# Nanobody edits against a UL30 family ribosomal protein

The starting design is a 124-residue nanobody that sits, mainly through CDR1 and CDR3, on a UL30 family ribosomal protein from a Candidatus Aenigmatarchaeota archaeon. All structures and outcomes here come from a predictive model, and real binding may differ.

Starting design: QVQLVESGGGLVQAGGSLRLSCAASRRIFFPNAMAWFRQAPGKEREFVAKIKWSDGSTTYGDSVKGRFTISRDNAEYLVYLQMDSLKPEDTAVYYCAAIWTFSGADDTLVHYYWGQGTQVTVSS

Target, possibly one domain of the protein: MELAVLRVRGRVGVREDVERTMRMLGLHTKHALALVPKSSEIVGMIKKSEDYVTWGEAEEKTLEMLKEKGKGNVYRLAPPRGGFKTLKKRWPKGDLGYRGNDINDLIKRML

Here is the predicted structure of the unmutated complex.
Amino acid sequence: MELAVLRVRGRVGVREDVERTMRMLGLHTKHALALVPKSSEIVGMIKKSEDYVTWGEAEEKTLEMLKEKGKGNVYRLAPPRGGFKTLKKRWPKGDLGYRGNDINDLIKRML
Amino acid sequence: QVQLVESGGGLVQAGGSLRLSCAASRRIFFPNAMAWFRQAPGKEREFVAKIKWSDGSTTYGDSVKGRFTISRDNAEYLVYLQMDSLKPEDTAVYYCAAIWTFSGADDTLVHYYWGQGTQVTVSS
Repeated sequence: MELAVLRVRGRVGVREDVERTMRMLGLHTKHALALVPKSSEIVGMIKKSEDYVTWGEAEEKTLEMLKEKGKGNVYRLAPPRGGFKTLKKRWPKGDLGYRGNDINDLIKRML
Repeated sequence: QVQLVESGGGLVQAGGSLRLSCAASRRIFFPNAMAWFRQAPGKEREFVAKIKWSDGSTTYGDSVKGRFTISRDNAEYLVYLQMDSLKPEDTAVYYCAAIWTFSGADDTLVHYYWGQGTQVTVSS
């Protein structure tokens, strides 16, 4: 099962070790989306970056839509239609962190 | 979870050929590369062949270069290993692997998904 990890905040004020972790995930810029395997090691990297990303389980329809955009596992998405609620709070009160299957609706708003 | 399933193994005489296949359990799957490894009894797992997903470039272990060919079918997410001019020394369990590489400036993390393996036996 693939996890989708979306970087929602830019590089200003990010600790170097957190920025390095996001770069290892392929998340170089805000609105970059990475498709990654679910493993304890990779989930640890996501959680280290959780103040800058939102993530969840990618469903097959979402993966099909992303495949039409390219062949890699990292995608540069448009800003979400309707914007973000807040980038200062965790889901569901804000947009940060784990959102489970709701990541798929966010991705669709950014295609 | 994505699982890899190998098929096409079996018994073959020296000089013969086999074609192995590896299929992912999901129709859509995004590794950086796919590879074949093999392990003979009492030996370490040995690299056989790799194909990068992005550009299709291939790499082979020295013991199989010129005899084995890795290829893929983009439409079906299938990877093949064509094994020609087989020798008794090629007898092993052959494993398909999906490879994810996560690279920073100073760090590299490589994550493998392994298949169950398929037995290839080459008789003299």

Numbering is sequential along each chain and follows no antibody scheme. In CDR1, I28 rests on the target's helical L63 and E64, and F30 lies among target L35, L63, K67 and N73. In CDR3, F102 meets target M24, V36 and I42, while the binder's W100, H111 and Y113 gather around target P37. Each mutant is compared with the parent sequence, the best design so far, and every edit is in the binder.

1. The edits are F to R at position 29 and F to L at position 30. F29 grazes target E2, while F30 fills the site around target L35 and L63. Predicted binding is weaker, and the parent sequence stays. The model cannot place this mutant reliably. Leucine may be too small to replace the ring, though the arginine could also contribute.

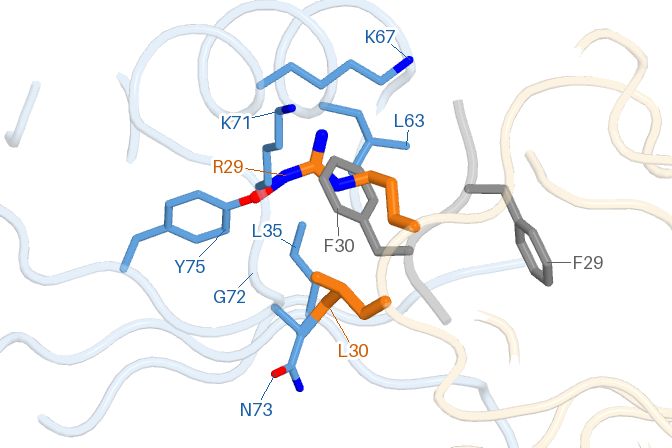
Binder F30 to L and F29 to R near target L35, L63, K67 and N73, with old side chains gray, new ones orange and target residues blue. The close-ups each come from a single predicted structure, whose polar contacts are dashed; the text goes by what most predictions agree on, which may be fewer bonds.

2. This mutant has I to T at position 28, W to Q at 53 and T to E at 101. Of the old residues, only I28 makes steady contact, with target L63 and E64. Predicted affinity rises, and all three edits carry forward. T28 keeps that packing and hydrogen-bonds to target E60, which also gains a salt bridge from binder R26. Binder F30 gains packing and a backbone hydrogen bond with target E2, while binder Y77 leaves target K67. Q53 only brushes the target and E101 makes no lasting contact. A hydroxyl plausibly suits this acidic stretch of helix, but its effect is not isolated.

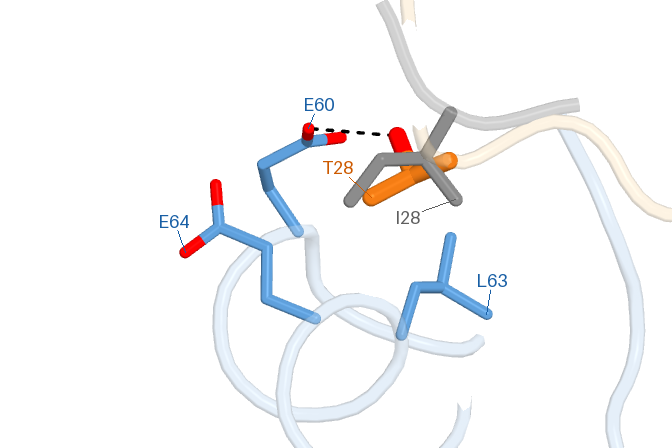
Binder I28 to T beside target E60, L63 and E64.

3. The edits are R to E at position 27, N to R at 32 and F to D at 102. R27 and N32 touch the target lightly, whereas F102 lies against target M24, L25, V36 and I42. The mutant is far less likely to bind, by the model, and is dropped. No dependable pose emerges. A likely cause is the cost of burying a carboxylate in a hydrophobic patch.

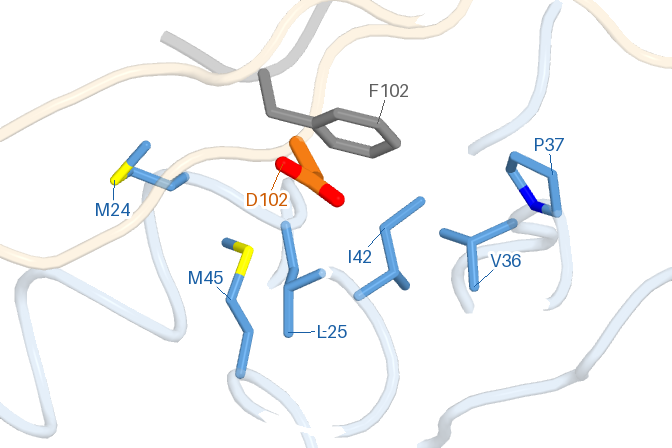
Binder F102 to D, overlaid on the parent pose, among target M24, L25, V36 and I42.

4. CDR3 takes S to N at position 103 and D to H at 107. S103 skims target R23 and M24, and D107 rests on that methionine. The pair is predicted to stabilize the complex and joins the parent sequence. N103 grazes target M24 and H107 lies against it, while a salt bridge between binder E76 and target K71 is lost. Removing a charge beside the nonpolar methionine may explain the gain.

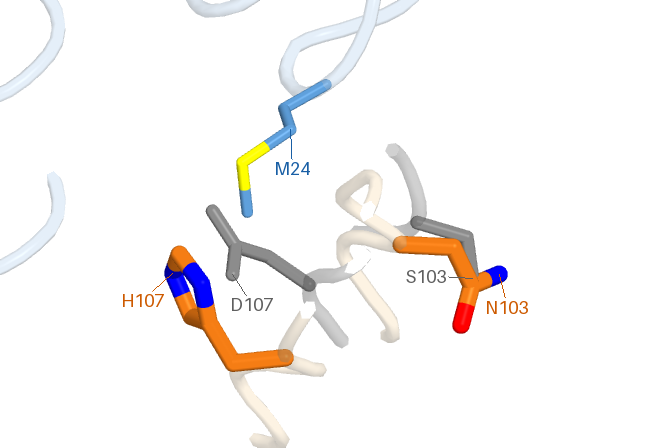
Binder D107 to H and S103 to N beside target M24.

5. The edits are R to K at position 26 and T to V at 108. R26 forms a salt bridge with target E60, and T108 has no stable contact. Predicted binding is essentially unchanged, so the parent sequence stays. K26 only just reaches target E60 and V108 remains unengaged, suggesting that this salt bridge contributes little by itself.

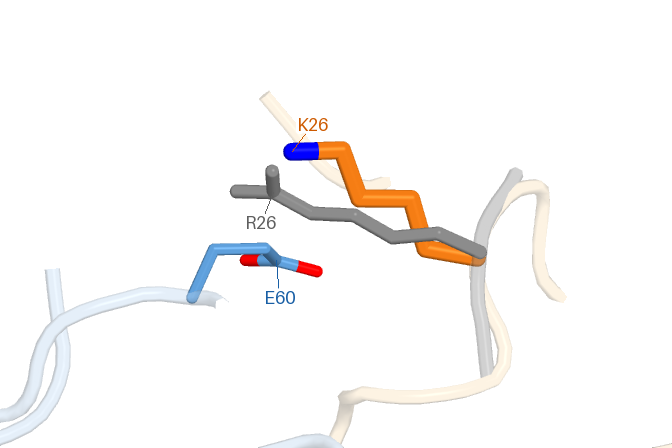
Binder R26 to K near target E60.

6. This mutant combines T to S at position 28, F to Y at 102 and G to P at 104. T28 bonds to target E60, F102 occupies the hydrophobic patch, and G104 skims target M24. Predicted affinity falls sharply, and none is kept. The pose is uncertain, so causes are conjectural: tyrosine may bury a hydroxyl, proline may distort CDR3, and serine gives up a methyl group.

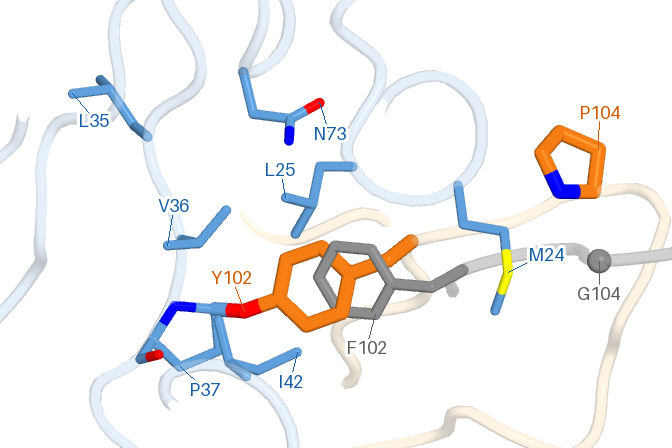
Binder F102 to Y and G104 to P near target M24, L25, V36 and I42.

7. The edits are F to I at position 29, A to S at 105 and L to F at 109. The F29 backbone hydrogen-bonds to target K67, A105 grazes target R20, and L109 rests on target E41. Predicted binding is much weaker, and the mutant is set aside. I29 loses the backbone bond, S105 changes little, and F109 adds contact with target I42. Beta-branched isoleucine may shift CDR1 enough to outweigh the extra packing.

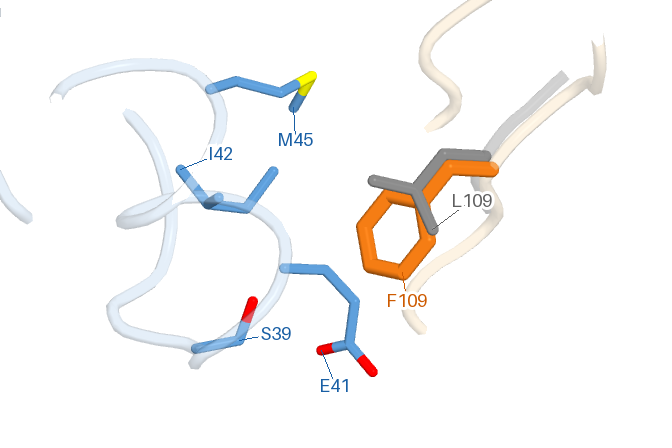
Binder L109 to F near target S39, E41, I42 and M45.

8. Here the edits are F to W at position 29, P to F at 31 and L to F at 109. F29 and L109 sit as before, and P31 brushes target G72 and N73. The set is predicted to destabilize the complex and is not kept. W29 lies against target K67 and K71 and bonds to the target backbone at G70 and G72. Binder R27 gains salt bridges with target E2 and E60, but binder R26 and T28 lose their hold on E60. The bulky rings seem to rearrange CDR1, trading old contacts for less useful ones.

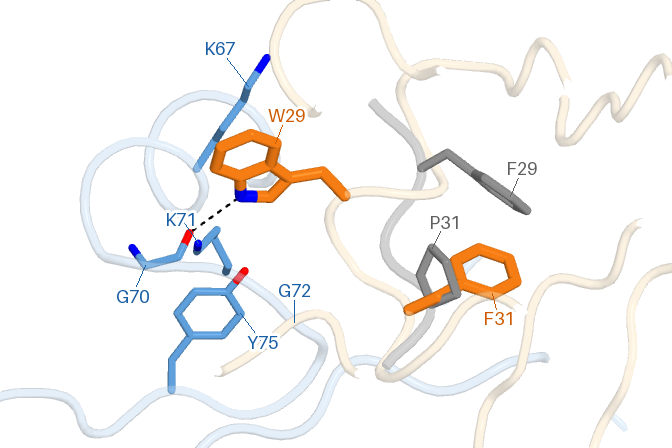
Binder F29 to W and P31 to F near target K67, G70, K71 and G72, with the old binder overlaid on the new pose.

9. The edits are F to Y at position 30, S to E at 54 and L to Y at 109. F30 nestles among target E2, L35, L63, K67, N73 and Y75, S54 skims target K71 and G72, and L109 meets target E41. Predicted binding is greatly reduced, leaving the parent sequence in place. Y30 bonds to the backbone of target L63 but stops packing against E2, N73 and Y75, and binder F29 loses its backbone bond. Y109 adds target I42 and M45. The hydroxyl at 30 may pull the ring out of position.

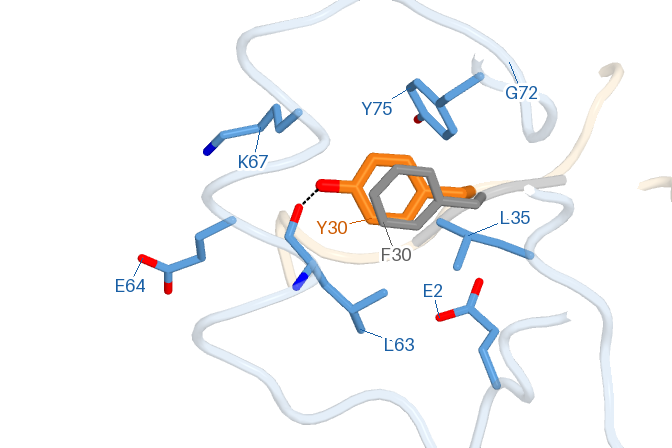
Binder F30 to Y among target E2, L35, L63, K67 and Y75.

10. This mutant has R to E at position 26, F to Y at 30 and G to I at 104. R26 pairs with target E60, F30 fills its site, and G104 grazes target M24. By the model, binding becomes far less likely, and the edits are discarded. There is no trustworthy pose. Tyrosine at 30 is again suspect, as are repulsion from target E60 and the loss of glycine's flexibility.

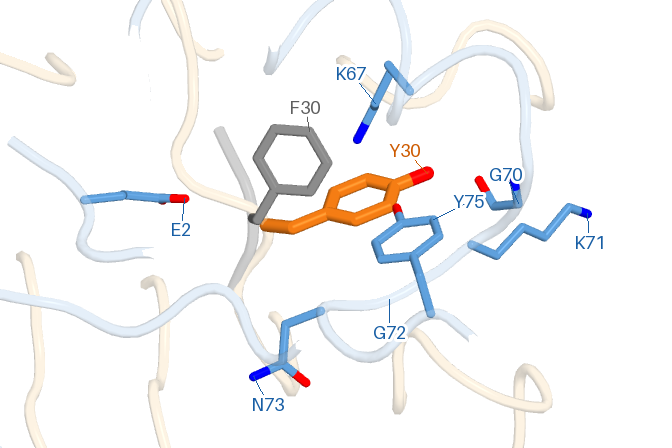
Binder F30 to Y, overlaid on the parent pose, near target E2, K67, N73 and Y75.

11. The edits are R to N at position 26, R to K at 27 and N to M at 103. The arginines form salt bridges with target E60 and E68 respectively, and N103 brushes target M24. Predicted affinity falls steeply, so nothing carries forward. Both bridges disappear, along with the bond from binder T28 to target E60, though K27 keeps a backbone bond to target K67. Losing these polar links together probably loosens CDR1.

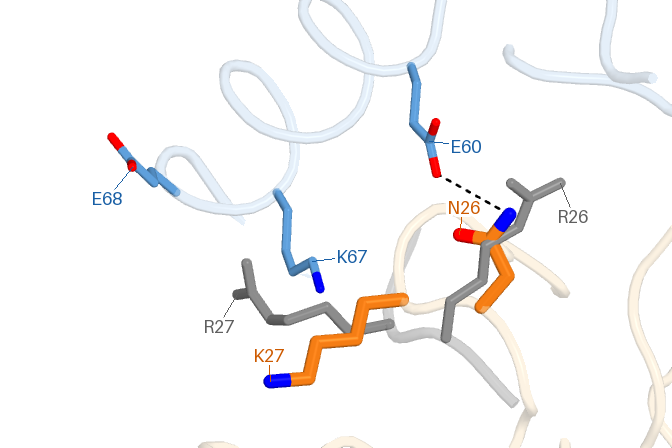
Binder R27 to K and R26 to N near target E60, K67 and E68.

12. This mutant carries F to M at position 30, N to S at 32 and S to E at 54. F30 sits against target L35 and L63, while N32 and S54 skim the target's K71 to N73 loop. The edits are predicted to destabilize the complex severely and are dropped. The model finds no convincing placement. Flexible methionine may be a poor substitute for a flat ring, although E54 is also shared with mutant 9.

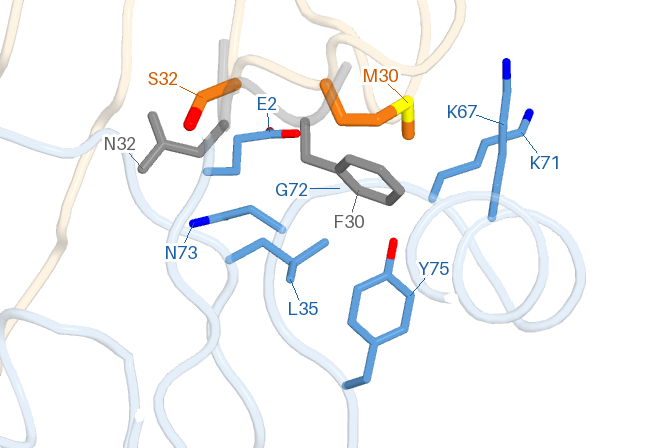
Binder F30 to M and N32 to S near target L35, K67, N73 and Y75.

13. The edits are T to I at position 28, N to S at 103 and H to N at 111. T28 bonds to target E60, N103 grazes target M24, and H111 leans on target P37. Predicted binding is far weaker, and the parent sequence stands. The pose is unresolved. Since the starting design docks with both I28 and S103, suspicion falls partly on losing the histidine ring against the proline.

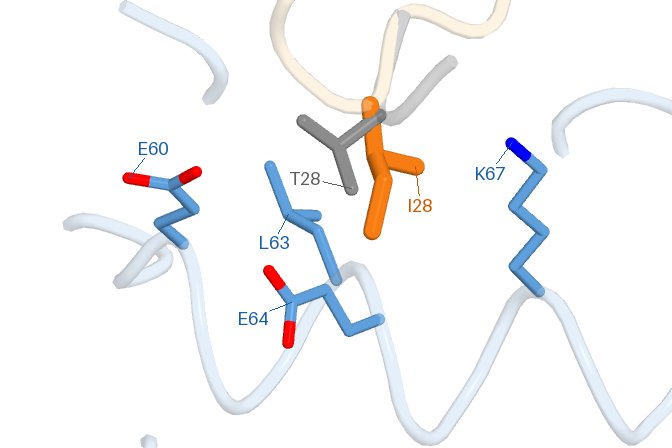
Binder T28 to I beside target E60, L63, E64 and K67.

14. This mutant has R to K at position 26, K to R at 52 and A to G at 105. R26 pairs with target E60, K52 has no steady partner, and A105 skims target R20. Predicted binding is improved, making this the parent sequence. K26 holds the salt bridge this time, R52 stays unengaged, and G105 brushes target R23. The contacts do not explain the gain.

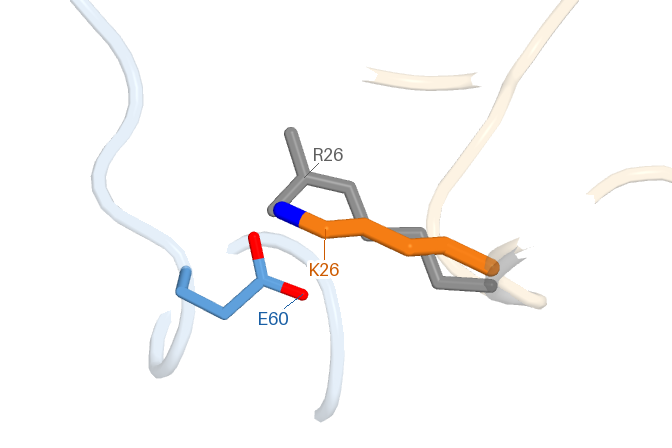
Binder R26 to K beside target E60.

15. The edits are Q to W at position 53, N to S at 103 and H to Y at 107. Q53 grazes target K71 and G72, N103 skims target R23 and M24, and H107 rests on target M24. A large fall in predicted affinity follows, and the mutant is not kept. W53 presses against target G72, while the other contacts persist, leaving the cause unclear. Two edits restore starting residues, hinting that Q53 or N103 matters more than its light contact suggests.

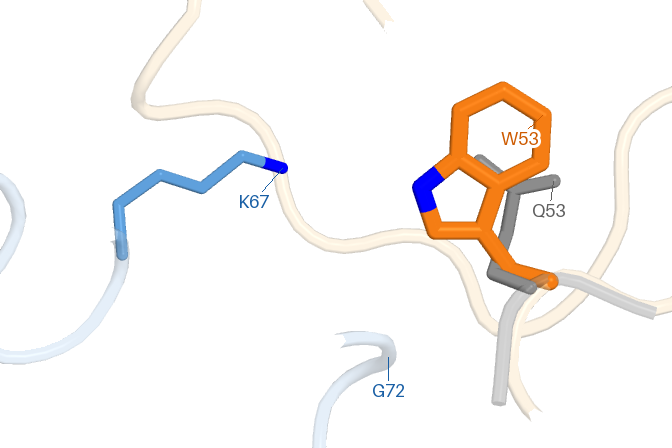
Binder Q53 to W near target K67 and G72.

16. CDR3 takes H to L at position 107, L to M at 109 and V to T at 110. H107 lies on target M24, L109 now only brushes target M24, E41 and M45, and V110 has no stable contact. Predicted binding is stronger, and the edits are kept. L107 stays on target M24, M109 also grazes target I42, and T110 remains unengaged. Binder H111 gains packing on target I42, and binder N74 on target K71. Nonpolar, adaptable side chains may help CDR3 settle onto the hydrophobic patch.

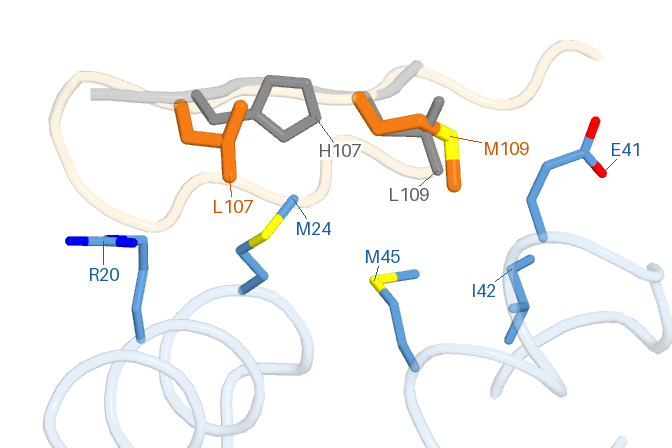
Binder L109 to M and H107 to L near target M24, E41, I42 and M45.

Mutant 16 is the best design overall, with a confidently modelled interface and predicted binding far stronger than at the start.

Final design: QVQLVESGGGLVQAGGSLRLSCAASKRTFFPNAMAWFRQAPGKEREFVAKIRQSDGSTTYGDSVKGRFTISRDNAEYLVYLQMDSLKPEDTAVYYCAAIWEFNGGDLTMTHYYWGQGTQVTVSS

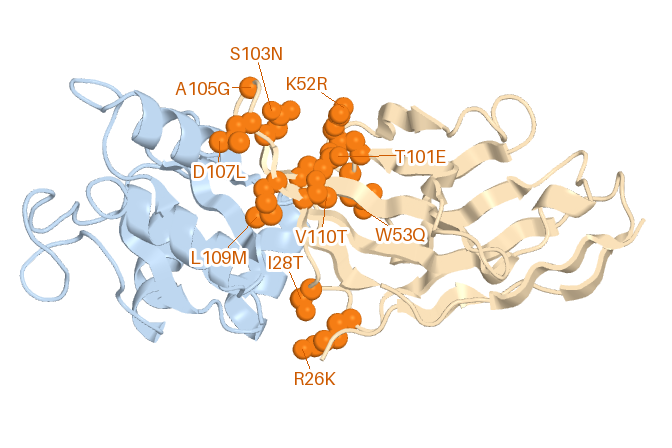
The final complex, with the target pale blue, the binder pale orange and side chains that differ from the start as orange spheres.

The predictions favor phenylalanine at two binder positions: 30, against target L35, L63, K67 and Y75, and 102, on target M24, L25, V36, I42 and M45. Along the target's E60 to E68 helix, they favor lysine or arginine at binder position 26, arginine at 27, threonine at 28, and F29 with its backbone bonded to target K67. In CDR3, they favor the rings of W100 and H111 on target P37 and an uncharged residue at 107 on target M24. They disfavor mutants that add a hydroxyl or charge at either phenylalanine anchor, crowd CDR1, remove its salt bridges together or replace binder G104. Because every mutant combines edits, these preferences for single positions remain inferences.